# Fitting a minibinder to a bacterial carrier domain

The target, a carrier domain-containing protein from Gammaproteobacteria, poses a problem of mixed chemistry. The site is largely helical, with leucine, methionine and aromatic side chains lying among charged ones. A binder has to displace water from this surface and offer suitable partners in return.

Target sequence: MENVIRSYLNDLLEMDTETLQDDNNLIEYGLNSLALMFILEKLSARTKKKLNYADFVNNPTIKDWVNIIARAQQM

Starting minibinder, 85 residues: SKMSRKEKIEEAVRLAKRFARMQGDEEELERLAEKIRKLLESFEEEDLDEVIERLREVKEKEPDLAPDMSSFISFVKLIKKEQKQ

Predicted complex (target, then binder):
Amino acid sequence: MENVIRSYLNDLLEMDTETLQDDNNLIEYGLNSLALMFILEKLSARTKKKLNYADFVNNPTIKDWVNIIARAQQM
Amino acid sequence: SKMSRKEKIEEAVRLAKRFARMQGDEEELERLAEKIRKLLESFEEEDLDEVIERLREVKEKEPDLAPDMSSFISFVKLIKKEQKQ
Repeated sequence: MENVIRSYLNDLLEMDTETLQDDNNLIEYGLNSLALMFILEKLSARTKKKLNYADFVNNPTIKDWVNIIARAQQM
Repeated sequence: SKMSRKEKIEEAVRLAKRFARMQGDEEELERLAEKIRKLLESFEEEDLDEVIERLREVKEKEPDLAPDMSSFISFVKLIKKEQKQ
């Protein structure tokens, strides 16, 4: 899952994901609401789970996103 | 469908601009993002290339939308990449 998120960030925002730590604040690295909505839509489609924008925007790190998805997948 | 491919391309650009200008609750934005994704996924590769060119024109003509148009271009490119697997 982490590698999928890093791939989307690279494709949508041209983030340098090799130097990006999993606890870095993605908003400080250029994440905006449009890119977040697209990533959320792609992750929801891939996992077949409803993922909430508020959870992702309030916890804007790769580490937190992996944990949110893992929790949704256990349900 | 009643819409030609040219009309569908124009609709995709219109929805992208609407999304960029929209100030609403997150649920409305999520529904619009899904609509945009599904529309783009219905296109052939050449239509996606045309959408990209149209979004570049918007970027040049409407500077206030330029960062959002760049994000949409990236999303269209992602859709195009996934169609090729």

All structures here are predictions, and every verdict on binding is computed from them rather than measured. Each trial makes one substitution in the parent, the best design so far.

## 1. Tyrosine in place of Arg37

Arg37 lies in the binder's second helix and has no assignable contacts, because the starting design cannot be placed reliably on the target. With tyrosine, predicted binding is about the same, so arginine stays. The ring is modelled against target Glu41 and Lys42, hydrogen bonding to the latter, apparently too little to anchor the binder.

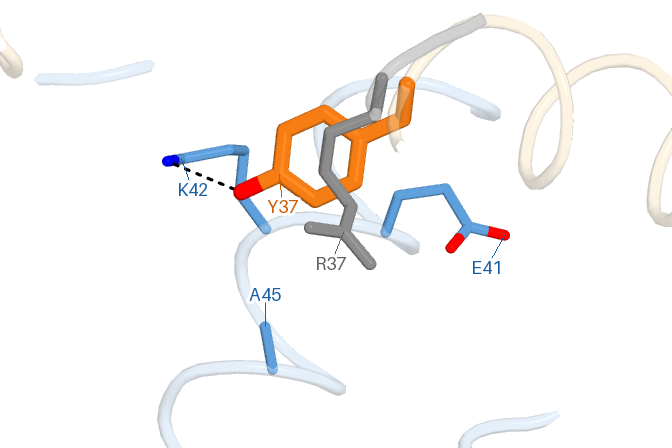
Tyrosine (orange) in place of Arg37 (gray), with target Glu41, Lys42 and Ala45 in blue. Throughout, dashed lines are the polar contacts of just the one model drawn; the text goes by what most predictions agree on, which may be fewer bonds.

## 2. Aspartate in place of Glu26

Binder Glu26, also in helix 2, likewise has no dependable contacts. The modelled interface is no better or worse with aspartate, and the parent stands. Asp26 touches target Tyr53, but shortening an acid probably adds little new chemistry.

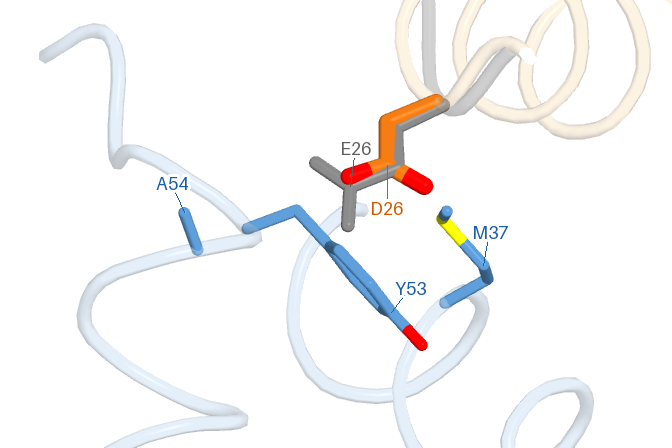
Aspartate in place of Glu26, with target Met37, Tyr53 and Ala54.

## 3. Isoleucine in place of Ser71

Ser71 is a small polar residue in binder helix 4, with no established partners. The modelled interface improves, and isoleucine is carried forward. It nestles among target Leu13, Leu34, Ala35 and Phe38, probably supplying a nonpolar anchor that serine cannot.

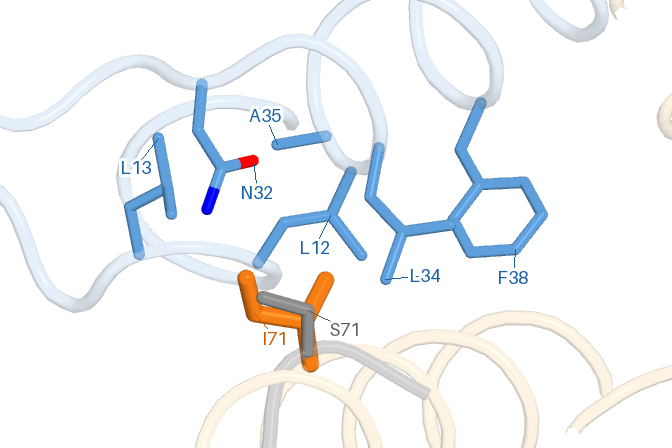
Isoleucine in place of Ser71, with target Leu13, Leu34, Ala35 and Phe38.

## 4. Phenylalanine in place of Ala33

In binder helix 2, Ala33 only grazes target Met37 and Glu41. Predicted binding is essentially unchanged, so alanine remains. The ring reaches target Leu34, Met37, Phe38 and Glu41, but the binder shifts, and its Phe19 and Leu29 leave target Met37. Gains and losses seem to cancel.

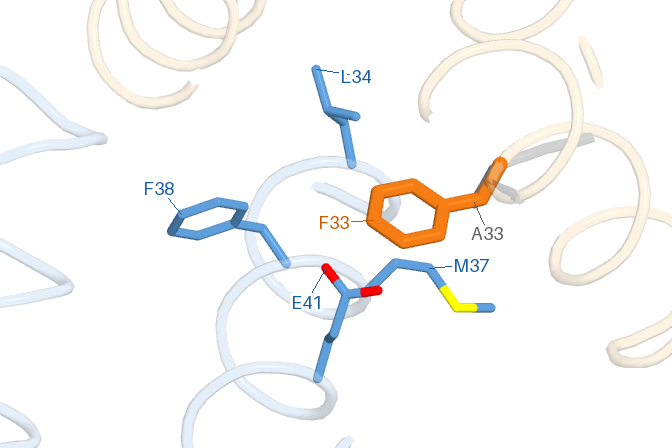
Phenylalanine in place of Ala33, the parent overlaid on the new pose, with target Leu34, Met37, Phe38 and Glu41.

## 5. Tyrosine in place of Phe75

Phe75, in binder helix 4, rests against target Leu12, Phe38 and Lys42. The variant is expected to be a stronger binder and becomes the parent. Tyrosine keeps those partners, while binder Ala33, Arg37 and Leu78 gain packing against target Glu41, Ala45 and Leu12, respectively. Its hydroxyl may suit the polar edge of the patch, though it makes no modelled hydrogen bond to the target.

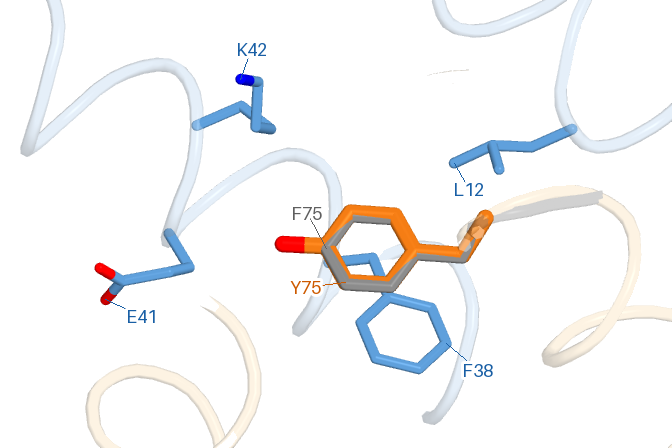
Tyrosine in place of Phe75, with target Leu12, Phe38, Glu41 and Lys42.

## 6. Valine in place of Phe72

Binder Phe72 meets target Phe38 from helix 4. Predicted binding is much stronger with valine, which is kept. It still touches Phe38, while binder Met22 gains target Leu34 and binder Leu29 slips off target Met37. The smaller side chain may let the surrounding surfaces seat better, though these modest contact changes hardly explain so large a gain.

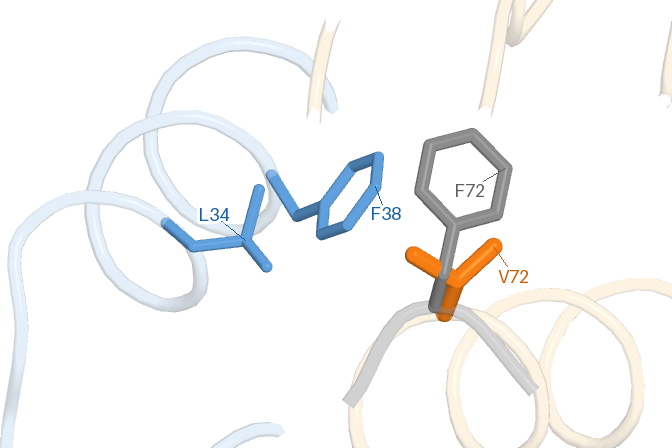
Valine in place of Phe72, with target Leu34 and Phe38.

## 7. Tyrosine in place of Phe19

From binder helix 1, Phe19 covers target Leu34, Met37 and Phe38. The modelled interface deteriorates sharply, and phenylalanine stays. Tyrosine hydrogen bonds to target Ser33 but leaves Phe38. Binder Met22 loses target Ser33 and Leu34, and binder Glu30 loses its salt bridge to target Lys50. Satisfying the hydroxyl may pull the ring off its nonpolar seat.

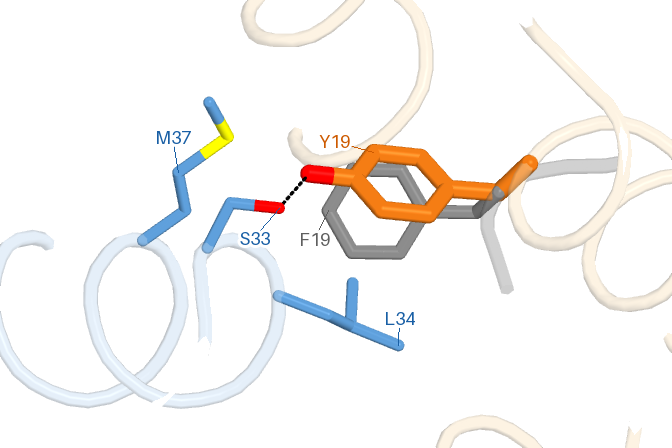
Tyrosine in place of Phe19, the parent overlaid on the new pose, with target Ser33, Leu34 and Met37.

## 8. Phenylalanine in place of Tyr75

This reversal removes the hydroxyl from binder Tyr75, which touches target Leu12, Phe38 and Lys42. Predicted binding is weaker, so tyrosine is retained. Phenylalanine has the same partners, and contacts are even added elsewhere, leaving the loss unexplained. Still, the preference from trial 5 holds with binder Val72 present.

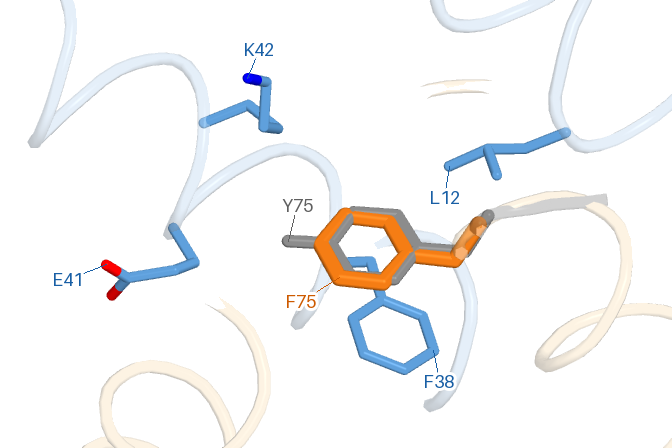
Phenylalanine in place of Tyr75, with target Leu12, Phe38, Glu41 and Lys42.

## 9. Isoleucine in place of Leu29

Leu29, in binder helix 2, just brushes target Met37. The isoleucine variant is expected to be a weaker binder and is dropped. It engages Met37 more fully, but binder Met22 loses target Ser33 and Leu34, and binder Ile71 loses target Leu13. Branching nearer the backbone may disturb the wider fit.

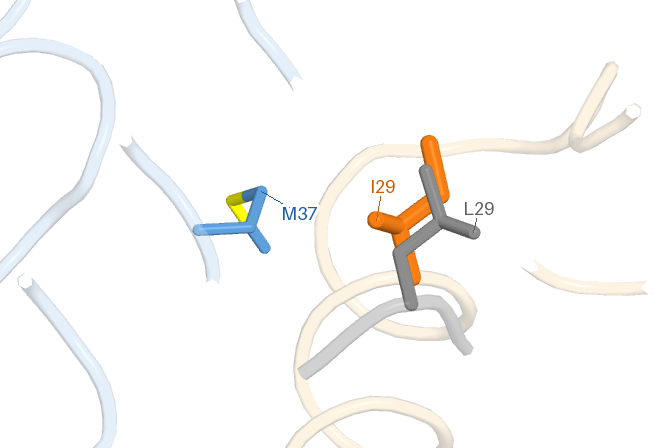
Isoleucine in place of Leu29, with target Met37.

## 10. Valine in place of Ile71

Binder Ile71 contacts target Leu13, Leu34, Ala35 and Phe38. With valine the modelled interface deteriorates, and the parent stands. The side chain, one carbon shorter, no longer reaches Leu13 and probably underfills the space.

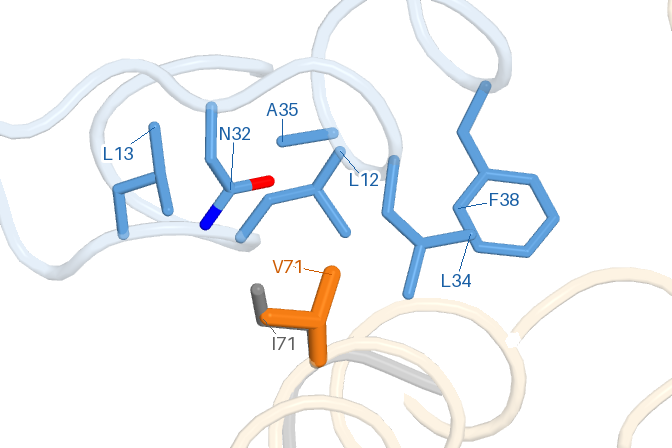
Valine in place of Ile71, with target Leu13, Leu34, Ala35 and Phe38.

## 11. Isoleucine in place of Ala33

Binder Ala33 now sits against target Glu41. Predicted binding is far weaker with isoleucine, so alanine stays. Isoleucine adds target Phe38, but binder Glu26, Glu34 and Arg37 lose their packing against target Tyr53, Glu41 and Ala45, respectively. Since an earlier parent tolerates the larger phenylalanine, branching or the changed surroundings may matter more than bulk alone.

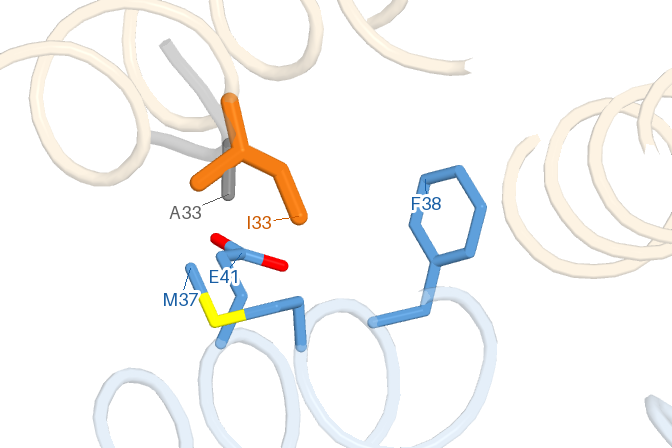
Isoleucine in place of Ala33, with target Met37, Phe38 and Glu41.

## 12. Tryptophan in place of Leu78

Leu78, in binder helix 4, lies against target Tyr8, Asp11 and Leu12. This variant is expected to be a much weaker binder and is set aside. Tryptophan trades target Asp11 for Lys42, while binder Phe19 leaves target Phe38 and binder Met22 disengages. The broad ring may tilt the binder.

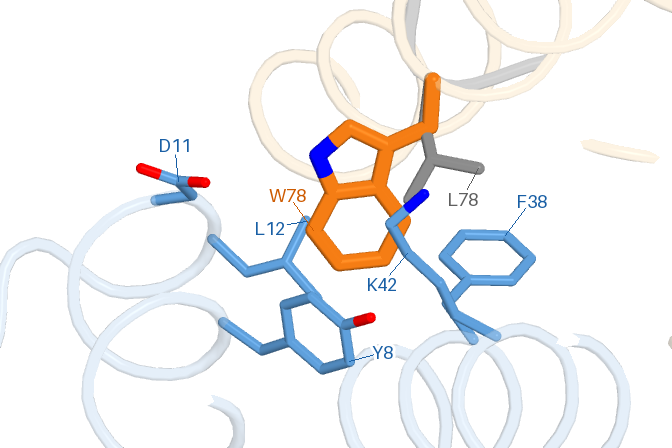
Tryptophan in place of Leu78, the parent overlaid on the new pose, with target Tyr8, Asp11, Leu12 and Lys42.

## 13. Phenylalanine in place of Ile71

Binder Ile71 occupies the space among target Leu13, Leu34, Ala35 and Phe38. The modelled interface deteriorates greatly, and isoleucine remains. The ring keeps every partner and adds target Leu12, so lost contacts are not the explanation. Its flat, rigid shape may fit poorly.

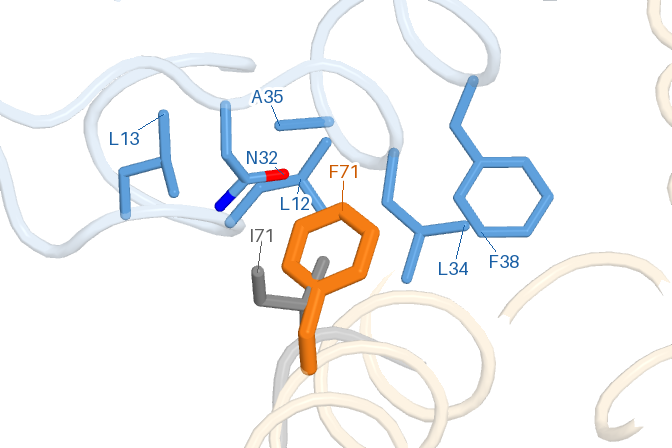
Phenylalanine in place of Ile71, with target Leu12, Leu13, Leu34, Ala35 and Phe38.

## 14. Aspartate in place of Glu34

Glu34, in binder helix 2, leans on target Glu41. Predicted binding becomes much weaker, and glutamate is kept. Aspartate loses that packing and puts its negative charge near the target's acid, suggesting repulsion. Binder Met22 also disengages, and binder Leu78 loses target Leu12.

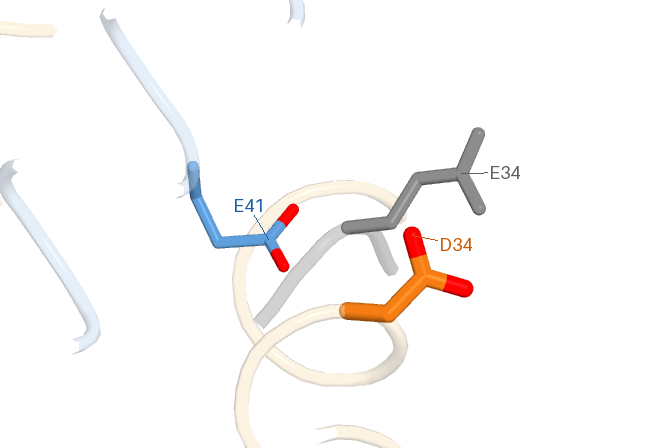
Aspartate in place of Glu34, with target Glu41.

## 15. Leucine in place of Arg37

Binder Arg37 now touches target Ala45 and forms a salt bridge with target Glu41. The modelled interface deteriorates markedly, so arginine stays. Leucine contacts target Phe38 and Glu41 without pairing the charge, and binder Phe19 and Met22 lose contacts. The bridge probably helps position a seated binder, which could explain why losing arginine costs nothing in the unsettled design of trial 1.

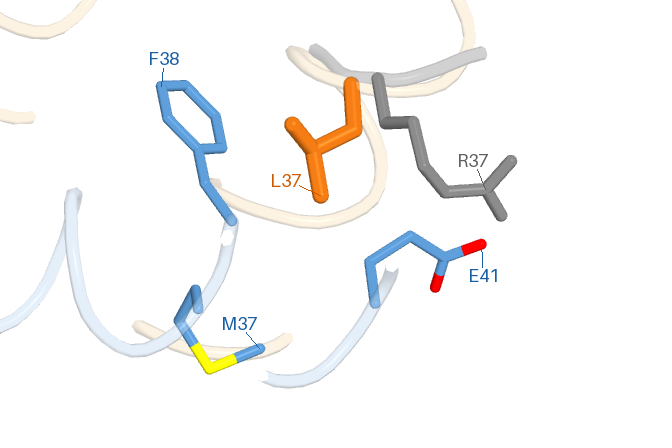
Leucine in place of Arg37, the parent overlaid on the new pose, with target Met37, Phe38 and Glu41.

## 16. Methionine in place of Tyr75

Binder Tyr75 spans target Leu12, Phe38 and Lys42. With methionine, the design is expected to be a far weaker binder, and tyrosine remains. Methionine exchanges target Lys42 for Leu34, while binder Phe19 leaves target Phe38 and binder Met22 disengages. Given the milder loss with phenylalanine, an aromatic ring seems important here.

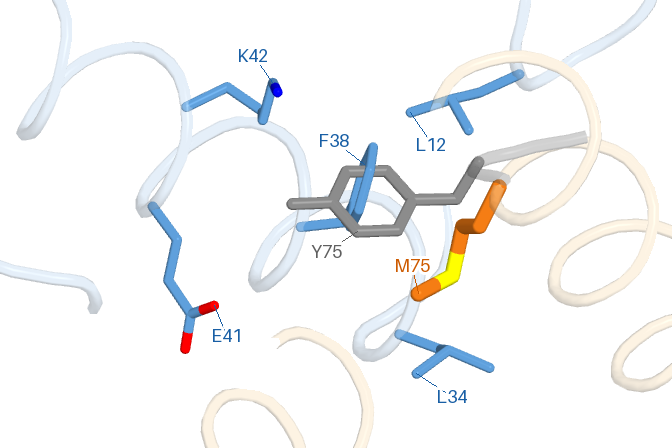
Methionine in place of Tyr75, with target Leu12, Leu34, Phe38 and Lys42.

## The resulting design

The best design comes from trial 6 and carries isoleucine in place of Ser71, valine in place of Phe72 and tyrosine in place of Phe75. Its predicted binding is far stronger than the starting design's, and its interface is modelled with confidence.

Final sequence: SKMSRKEKIEEAVRLAKRFARMQGDEEELERLAEKIRKLLESFEEEDLDEVIERLREVKEKEPDLAPDMSIVISYVKLIKKEQKQ

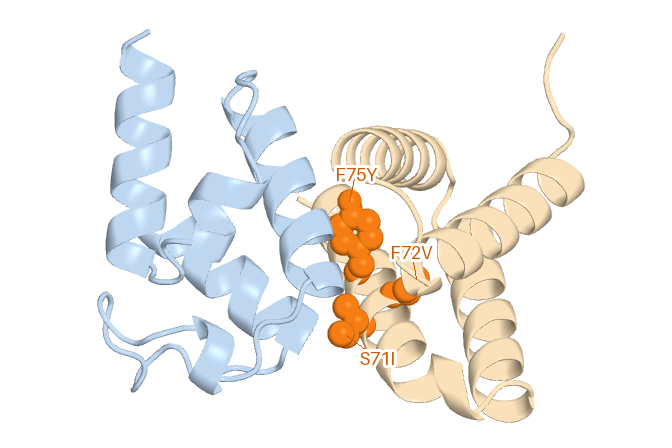
The final complex, with the target pale blue, the binder pale orange and the side chains that differ from the start as orange spheres.

## What this target wants

The predictions favor close shape matching over target Leu12, Leu13, Leu34 and Phe38. On binder helix 4, that means isoleucine at 71 over valine or phenylalanine, compact valine at 72, an aromatic ring at 75, preferably tyrosine, and leucine over tryptophan at 78. Binder position 19 completes the cover, best with a ring lacking a hydroxyl. Binder Met22 loses its hold on target Ser33 and Leu34 in many poorer variants, although its own contribution is untested.

Around this core, the models favor complementary charge. Binder Arg37 pairs with target Glu41, binder Glu30 with target Lys50, binder Lys81 with target Asp11, and the binder's Glu41 and Glu82 with target Lys42. Only the first pairing is probed here. On binder helix 2, the predictions argue against isoleucine at 29 or 33, aspartate at 34 and leucine at 37. More generally, they disfavor gaining a local contact at the expense of the fit elsewhere.